# Mutating a nanobody against a bacterial Aha1-like protein

The starting design is a 121-residue nanobody (VHH) that sits against a helix and neighbouring loops of its target, a bacterial Activator of Hsp90 ATPase homologue 1/2-like C-terminal domain-containing protein.

Target sequence: MPSNTDRIERSILIEAPVARVWHALTDADTFGSWFGVRFDGATFAPGARVVGSITYPGYEYLKFDVHVERMEPERLLSWRWHPAPLERGRDYSDEPATLVEFTLREVEGGTMLTVVESGFDQIPPERRQEAFRINSGGWDAQVNNIREHVAGVA

Starting design: QVQLVESGGGLVQPGGSLRLSCAASGFTFNKHSMYWVRQPPGKGLEWVSGISSSGGTTIYADSVEGRFTIIRDNDKKMVYLQMTSLKTEDTAVYYCAKGANVGWLDLIEYEGQGTQVTVSS

The predicted pose of the binder on its target:
């Protein structure tokens, strides 16, 4: 049975049509602008590896590096990656990946976005709790960032 | 400028209780996770507890789970750590810490000056 720290889930109401939220998730330049990543000609597509650099000053060495798994238009985007890849020069590709799933649901008042990251129990024990903590706080901020970006709220 | 001011430390006997407070200013408090970290005598910093920006999610180091409770009040821009069943191993300087949103990574960017907790008979 999965532990209580196997999974992160955040949901947020975005006052915008589902198509606009989907664009913000899947157009690489738009995604990068609110997510804080710079891409160079990237395209999100099933089976694609998408790589970008964090734009936060001083942390440009940290990479967004995902393998896109599923894309179901205006409904679901998922990818696999290695959470909290903080050590400079370390190759995490030998570790199990976590799964990130975004789902969109039309609701009264807009679009309900849910992000789930799961599989933390498979992360090596020495990294597991820190990776869970760091990504938990990150998703908490990112659901607000996409809402503000899409809604144009200042 | 970010300011985090801890208070509420002191000398307490094993099994006792303390409540630490942290007053925050200089940033948009309700957009950041907040943390308690501590530095035991002669040791490095260790993470103790965290709370999401809304307060809906809390996490704890294994050594304190079930004994410590992290609480935030976004209206007052305060973070608290309610400590119970204190042990001599909990002796440390306790720091309130602010998360920094580096893309999807919530890294600890700033700690306060700290407050001393001493658990001793």
């Amino acid at each position: 049975m999965p532990s209580n720290t196997d999974r992160i889930e955040r949901s947020i109401l975005i006052e915008a049509p589902v198509a606009r939220v989907w664009h913000a998730l899947t157009d690489a330049d738009t995604f990068g602008s609110w997510f804080g990543v710079r891409f160079d000609g990237a395209t999100f597509a099933p089976g694609a590896r998408v790589v970008g650099s964090i734009t936060y000053p001083g942390y440009e060495y940290l990479k967004f590096d995902v393998h896109v798994e599923r894309m179901e238009p205006e409904r679901l985007l998922s990818w696999r990656w290695h959470p909290a890849p903080l050590e400079r020069g370390r190759d995490y590709s030998d570790e199990p990946a976590t799964l990130v799933e975004f789902t969109l649901r039309e609701v009264e008042g807009g679009t309900m976005l849910t992000v789930v990251e799961s599989g933390f129990d498979q992360i090596p024990p020495e990294r597991r709790q820190e990776a869970f903590r760091i990504n938990s706080g990150g998703w908490d901020a990112q659901v607000n960032n996409i809402r503000e970006h899409v809604a144009g709220v200042a | 400028q970010v300011q985090l001011v801890e208070s509420g430390g002191g000398l307490v006997q094993p099994g006792g209780s303390l409540r630490l407070s942290c007053a925050a200013s200089g940033f948009t408090f309700n957009k950041h996770s907040m943390y308690w970290v501590r530095q035991p005598p002669g040791k490095g910093l260790e993470w103790v507890s965290g709370i999401s920006s809304s307060g809906g999610t809390t996490i704890y180091a294994d050594s304190v789970e079930g004994r410590f409770t992290i609480i935030r009040d976004n209206d007052k821009k305060m973070v608290y750590l309610q400590m119970t069943s204190l042990k001599t191993e909990d002796t440390a300087v306790y720091y309130c810490a602010k998360g920094a949103n580096v893309g999807w990574l919530d890294l600890i960017e700033y700690e306060g000056q700290g407050t001393q907790v001493t658990v001793s008979s």

Numbering is sequential along each chain and follows no antibody scheme. The binder's CDR3 loop, from Asn101 to Leu107, lies between the target's helix and loops, while binder Tyr35, Trp47 and Ile59 gather around target Arg133.

All structures and outcomes here are computed, and none has been confirmed by experiment. Each mutant is made from the parent sequence, the best binder so far.

## Mutant 1

Problem: Binder Asp106 forms a backbone-to-backbone hydrogen bond with target Ile134 and rests on target Gly137. Would p.Asp106Ile bind any differently from the starting design?

Solution: Yes, it is predicted to bind far more weakly. Ile106 still meets Gly137, but the hydrogen bond goes, and binder Tyr35 leaves target Arg133. A branched hydrophobic residue may sit poorly against this helix.

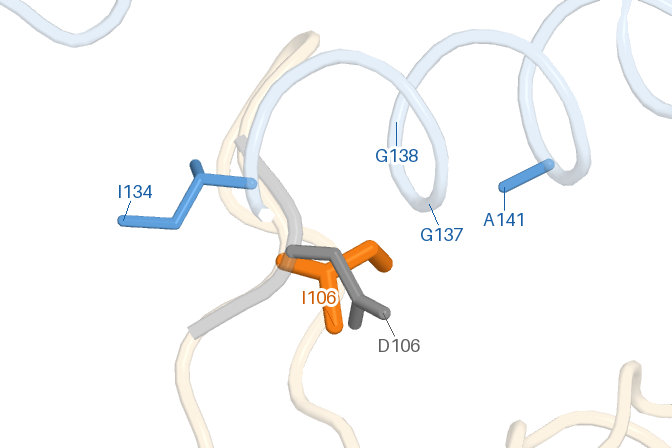
The p.Asp106Ile site, with the old side chain gray, the new one orange, and target Ile134 and Gly137 blue. These views use one predicted model apiece and draw its polar contacts as dashes; some don't hold up in repeat predictions, and the text doesn't count them.

## Mutant 2

Problem: Binder Asn101 touches target Ala141, and binder Trp104 nestles among target Phe35, Ile54, Lys63, Phe64, Trp81 and Pro85. Does p.Asn101Ser + p.Trp104Gly make the binder less effective?

Solution: No, it is modelled as more effective and becomes the parent sequence. Both new residues only graze the target, but binder Thr57 reaches target Arg10 and binder Asp106 gains a backbone hydrogen bond to target Arg133. Less bulk may let the loop settle better, though neither mutation can be credited alone.

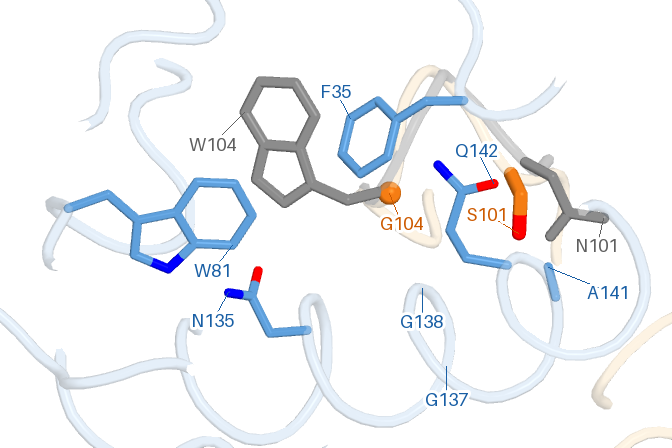
The p.Asn101Ser + p.Trp104Gly sites with target Phe35, Trp81 and Ala141.

## Mutant 3

Problem: Binder Thr57 touches target Arg10, while binder Asp106 hydrogen-bonds to target Arg133 and Ile134. What happens to binding with p.Thr57Tyr + p.Asp106Gln?

Solution: It is predicted to go down. Tyr57 keeps the Arg10 contact, but Gln106 loses the Arg133 bond and binder Ile108 also leaves that arginine. The longer, neutral glutamine is a plausible cause, although tyrosine may contribute.

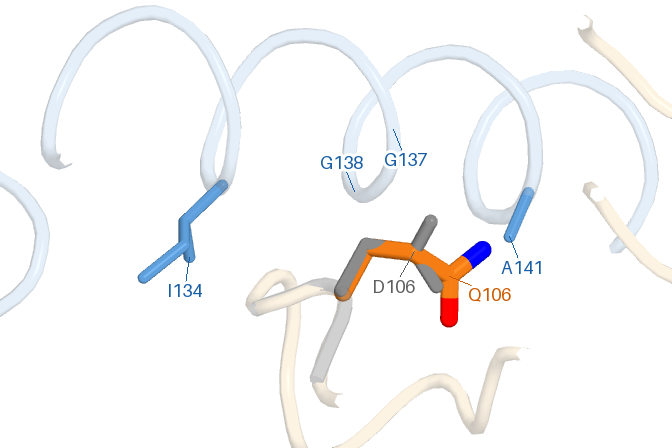
The p.Asp106Gln site with target Ile134 and Gly137.

## Mutant 4

Problem: Binder Ser52 lies against target Asp140, and binder Asp106 holds the same helix at Arg133 and Ile134. How would p.Ser52Arg + p.Asp106Asn change the interaction?

Solution: It is expected to weaken it greatly. No reliable bound arrangement emerges, so contacts cannot explain the loss. Arginine's bulk or the missing negative charge could be responsible.

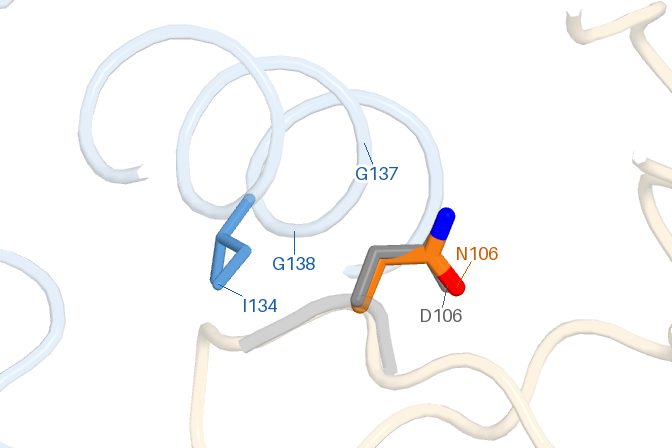
The p.Asp106Asn site with target Ile134, Gly137 and Gly138.

## Mutant 5

Problem: Binder Ser52 touches target Asp140, while binder Ser101 only brushes the target around Ala141. Would switching to p.Ser52Thr + p.Ser101Thr improve our hit?

Solution: No, the prediction is a large setback. Thr52 stays on Asp140 and Thr101 presses against target Ala141 and Gln142, but contacts with target Arg10, Gln129 and Phe132 disappear. One or both added methyl groups may lever the binder away.

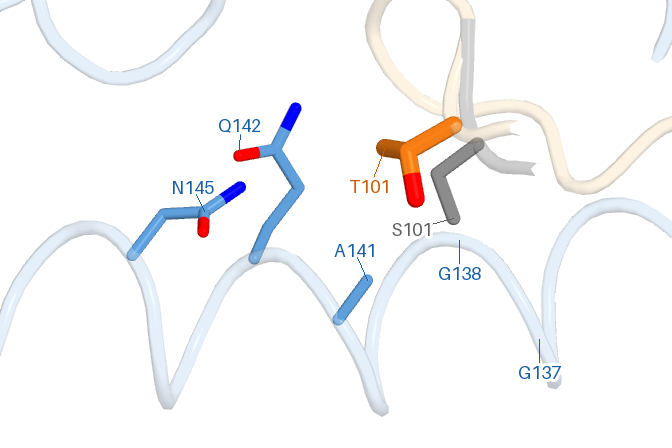
The p.Ser101Thr site with target Ala141 and Gln142.

## Mutant 6

Problem: Binder Gly104 skims target Ile134, Asn135, Gly138 and Gln142. What would you expect p.Gly104Asp to do to binding, if anything?

Solution: The prediction is weaker binding, even though Asp104 contacts target Phe35 and Trp81 and hydrogen-bonds to target Asn135. Burying a charge beside aromatic rings probably costs more than the bond repays.

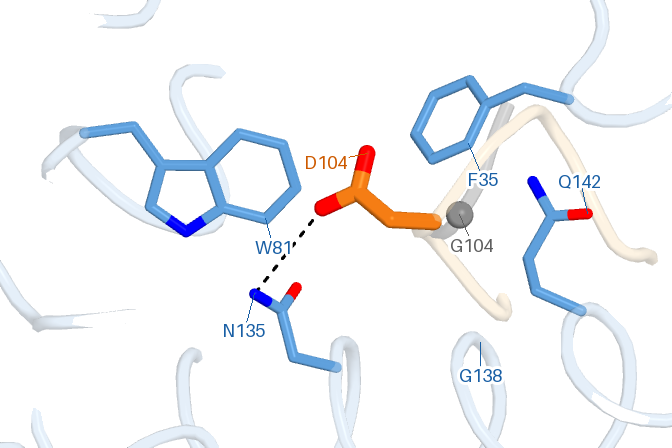
The p.Gly104Asp site with target Phe35, Trp81 and Asn135.

## Mutant 7

Problem: Binder Val102 leans on target Tyr56 and Tyr59, and binder Asp106 bonds to the target helix. Would p.Val102Trp + p.Asp106Leu bind any differently from the parent sequence?

Solution: Yes, modelled binding is far weaker, with a placement too uncertain to interpret. Losing the aspartate may be enough, as in mutant 1, so the tryptophan's effect is unknown.

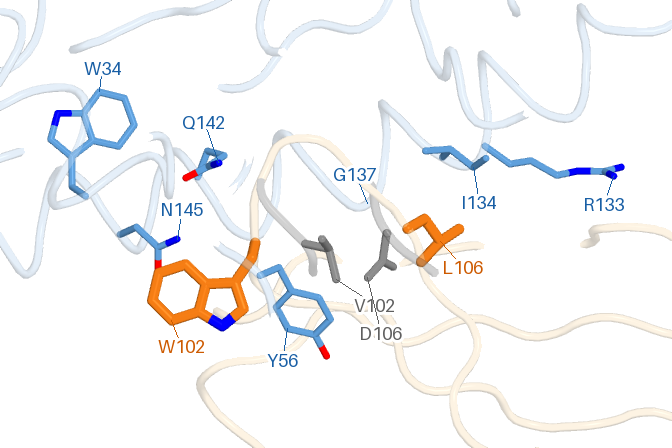
The p.Val102Trp + p.Asp106Leu sites with target Tyr56, Arg133 and Ile134.

## Mutant 8

Problem: Binder Ser52 meets target Asp140, and binder Leu105 sits against target Leu86 and Ile134. Does p.Ser52Lys + p.Leu105Glu make the binder less effective?

Solution: Yes, it is predicted to be much less effective. Lys52 forms a salt bridge with Asp140 and Glu105 hydrogen-bonds to the backbone of target Ala84, but the binder shifts, shedding contacts with target Arg10, Gln129 and Arg133. Lysine may be too long, or glutamate too polar for its hydrophobic neighbours.

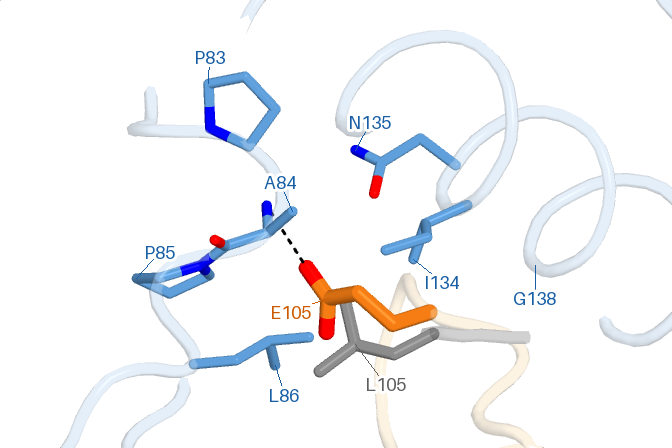
The p.Leu105Glu site with target Ala84, Leu86 and Ile134.

## Mutant 9

Problem: Binder Tyr35 rests against target Arg133, while binder Gly104 hardly touches the target helix. What happens to binding with p.Tyr35Asn + p.Gly104Ser?

Solution: Computed binding falls sharply. Ser104 reaches target Phe35, Trp81 and Trp139, but Asn35 finds no lasting partner, and Arg133 also loses its links to binder Asp106 and Ile108. A looser hold on that arginine is a likely cause, and either mutation could contribute.

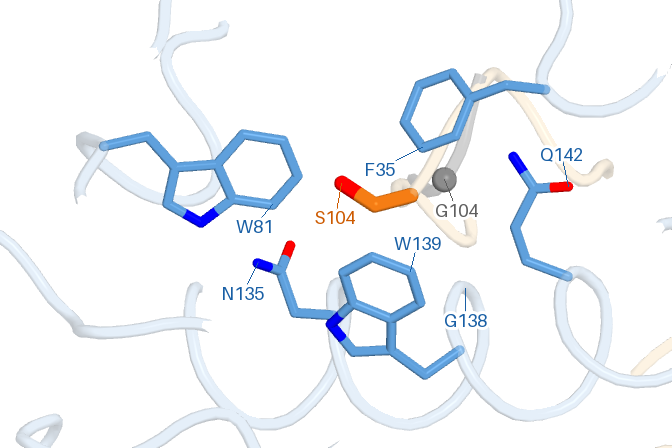
The p.Gly104Ser site with target Phe35, Trp81 and Trp139.

## Mutant 10

Problem: Binder Asp106 makes backbone hydrogen bonds with target Arg133 and Ile134. How would p.Asp106Ser change the interaction?

Solution: It is predicted to weaken it severely. Ser106 keeps the Ile134 bond but loses the one to Arg133, which also parts from binder Tyr35 and Ile108. Since small, polar serine fares badly just as isoleucine does, aspartate's charge or shape probably helps organize this region.

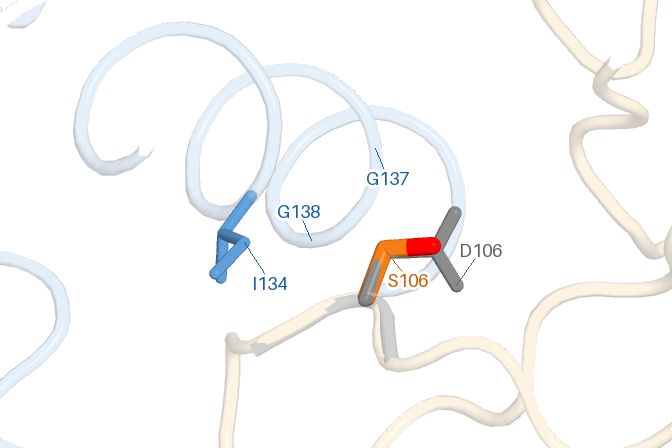
The p.Asp106Ser site with target Ile134 and Gly137.

## Mutant 11

Problem: Binder Thr57 lies against Arg10, on a target strand. Would swapping the parent sequence for p.Thr57Asn improve our hit?

Solution: Yes, this is a predicted improvement, and it becomes the parent sequence. Asn57 keeps Arg10 while touching and hydrogen-bonding to target Asp140. Binder Asp62 also gains a backbone hydrogen bond to target Gln129. The amide's longer reach appears to bridge the target's strand and helix.

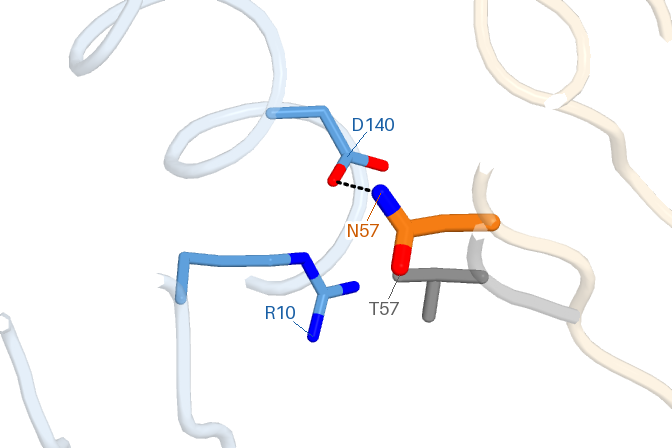
The p.Thr57Asn site with target Arg10 and Asp140.

## Mutant 12

Problem: Binder Ser52 adjoins target Asp140, and binder Asp106 still bonds to target Arg133 and Ile134. What would you expect p.Ser52Arg + p.Asp106Thr to do to binding?

Solution: Expected binding is far weaker. As in mutant 4, there is no trustworthy complex to inspect. The result fits a need for Asp106 but leaves the arginine's role unresolved.

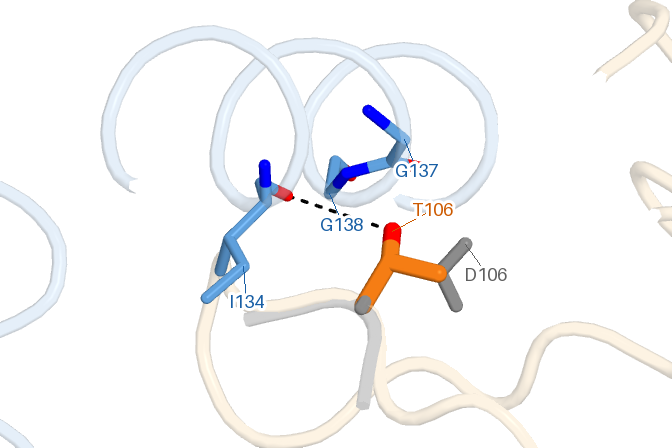
The p.Asp106Thr site with target Ile134, Gly137 and Gly138.

## Mutant 13

Problem: Binder Leu105 now contacts target Pro85 and Ile134. Would p.Leu105Met bind any differently?

Solution: No, predicted binding is essentially the same, and the parent sequence stays. Met105 lies against target Ala84, Leu86 and Ile134, suggesting that this patch accepts another hydrophobic side chain of similar size.

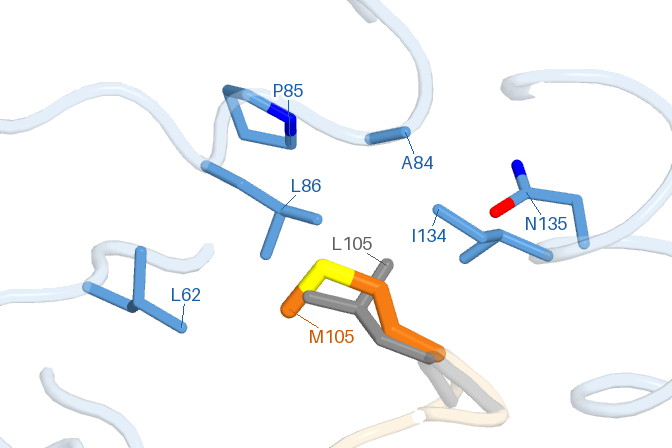
The p.Leu105Met site with target Ala84, Pro85, Leu86 and Ile134.

## Mutant 14

Problem: Binder Asn30 has no consistent contact with the target. Does p.Asn30Ser make the binder less effective?

Solution: No, it is modelled as about equally effective and is not carried forward. Ser30 also stays off the target, which probably explains the tolerance. The backbone bond between binder Asp62 and target Gln129 disappears at no evident cost.

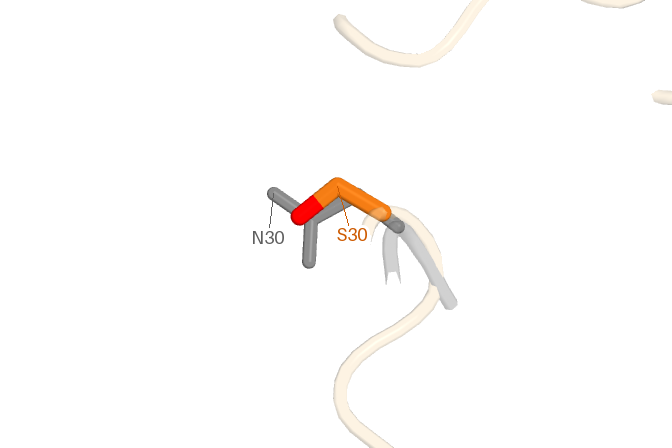
The p.Asn30Ser site, with no target residue near enough to draw.

## Mutant 15

Problem: Binder Asn57 touches target Arg10 and Asp140, hydrogen-bonding to the latter. What happens to binding with p.Asn57His?

Solution: It is predicted to stay put, so Asn57 remains. His57 touches both residues without the hydrogen bond. Spanning the two may therefore matter more than the bond itself.

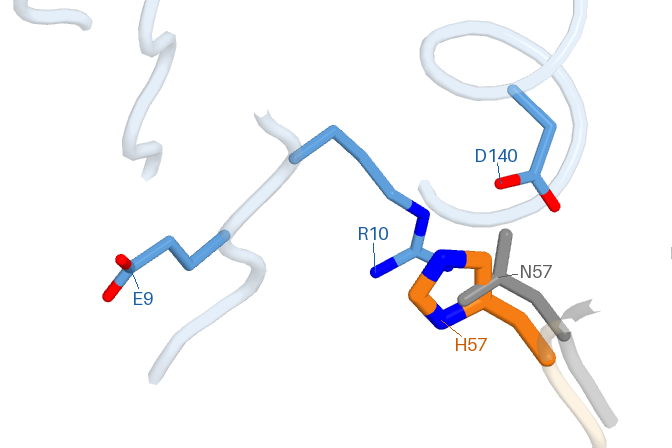
The p.Asn57His site with target Glu9, Arg10 and Asp140.

## Mutant 16

Problem: Binder Tyr35 now both rests on and hydrogen-bonds to target Arg133. How would p.Tyr35His change the interaction?

Solution: Little change is predicted, and Tyr35 is kept. His35 only grazes Arg133, and binder Trp47 loses target Gln129 and Glu130, while binder Asp62 bonds differently to Gln129. These contacts do not readily explain the even result.

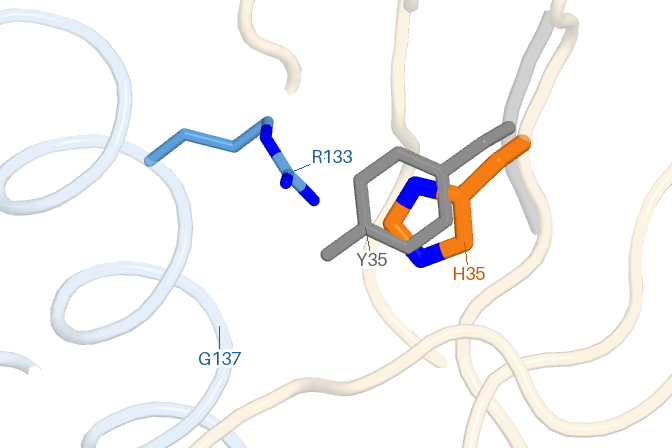
The p.Tyr35His site with target Arg133 and Gly137.

## Mutant 17

Problem: Binder Gly103 lightly touches target Phe35, Gly36, Ile54 and Gln142, and binder Leu105 meets target Pro85 and Ile134. Would p.Gly103Pro + p.Leu105Lys improve our hit?

Solution: No, it is a large computed setback. Pro103 fits against target Phe35, Gly36, Ile54 and Tyr56, and Lys105 against target Pro85, Leu86 and Ile134, but binder Tyr35, Trp47 and Asp62 lose their hydrogen bonds to the target. Proline may distort the loop, or lysine's charge may suit the hydrophobic patch poorly.

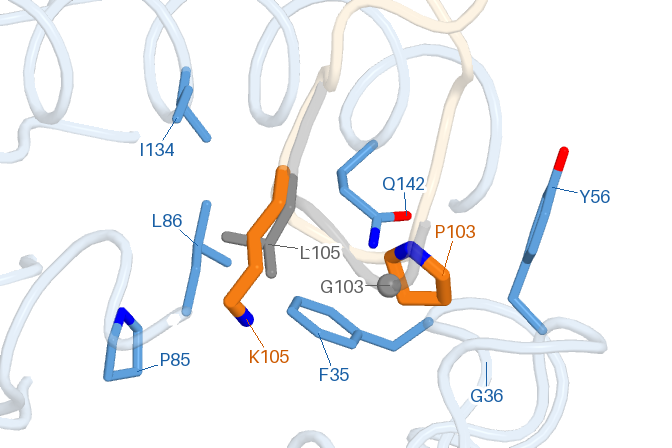
The p.Gly103Pro + p.Leu105Lys sites with target Phe35, Tyr56, Leu86 and Ile134.

## What this target wants from a binder

The best design is mutant 11, which carries p.Thr57Asn + p.Asn101Ser + p.Trp104Gly and is predicted to bind far better than the starting design.

Final design: QVQLVESGGGLVQPGGSLRLSCAASGFTFNKHSMYWVRQPPGKGLEWVSGISSSGGNTIYADSVEGRFTIIRDNDKKMVYLQMTSLKTEDTAVYYCAKGASVGGLDLIEYEGQGTQVTVSS

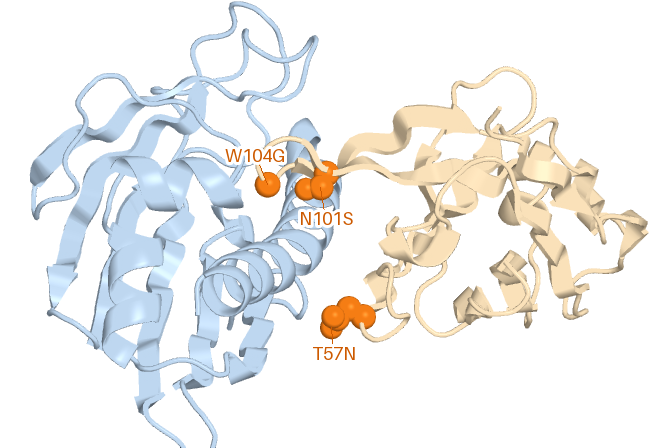
The final complex, with the target pale blue, the binder pale orange and side chains that differ from the start as orange spheres.

The predictions favor a close hold on the target helix, above all through binder Asp106 and its backbone bonds to target Arg133 and Ile134. Every mutant replacing it fares worse. Binder Tyr35, Trp47, Ile59 and Ile108 surround the same arginine, although histidine is tolerated at 35. At binder position 57, asparagine or histidine spans target Arg10 and Asp140.

Toward the target's loops, the favored design presents hydrophobic side chains: binder Val102 against target Tyr56 and Tyr59, binder Leu107 against target Tyr59 and Leu86, and leucine or methionine at 105. It keeps binder Ser52, Ser101, Gly103 and Gly104 small.

The predictions argue against aspartate at 104 and, less certainly because these mutations come in pairs, against charge at 105 or extra bulk at 52, 101, 103 and 104. Avoid adding local contacts at the expense of the binder's hold on the helix.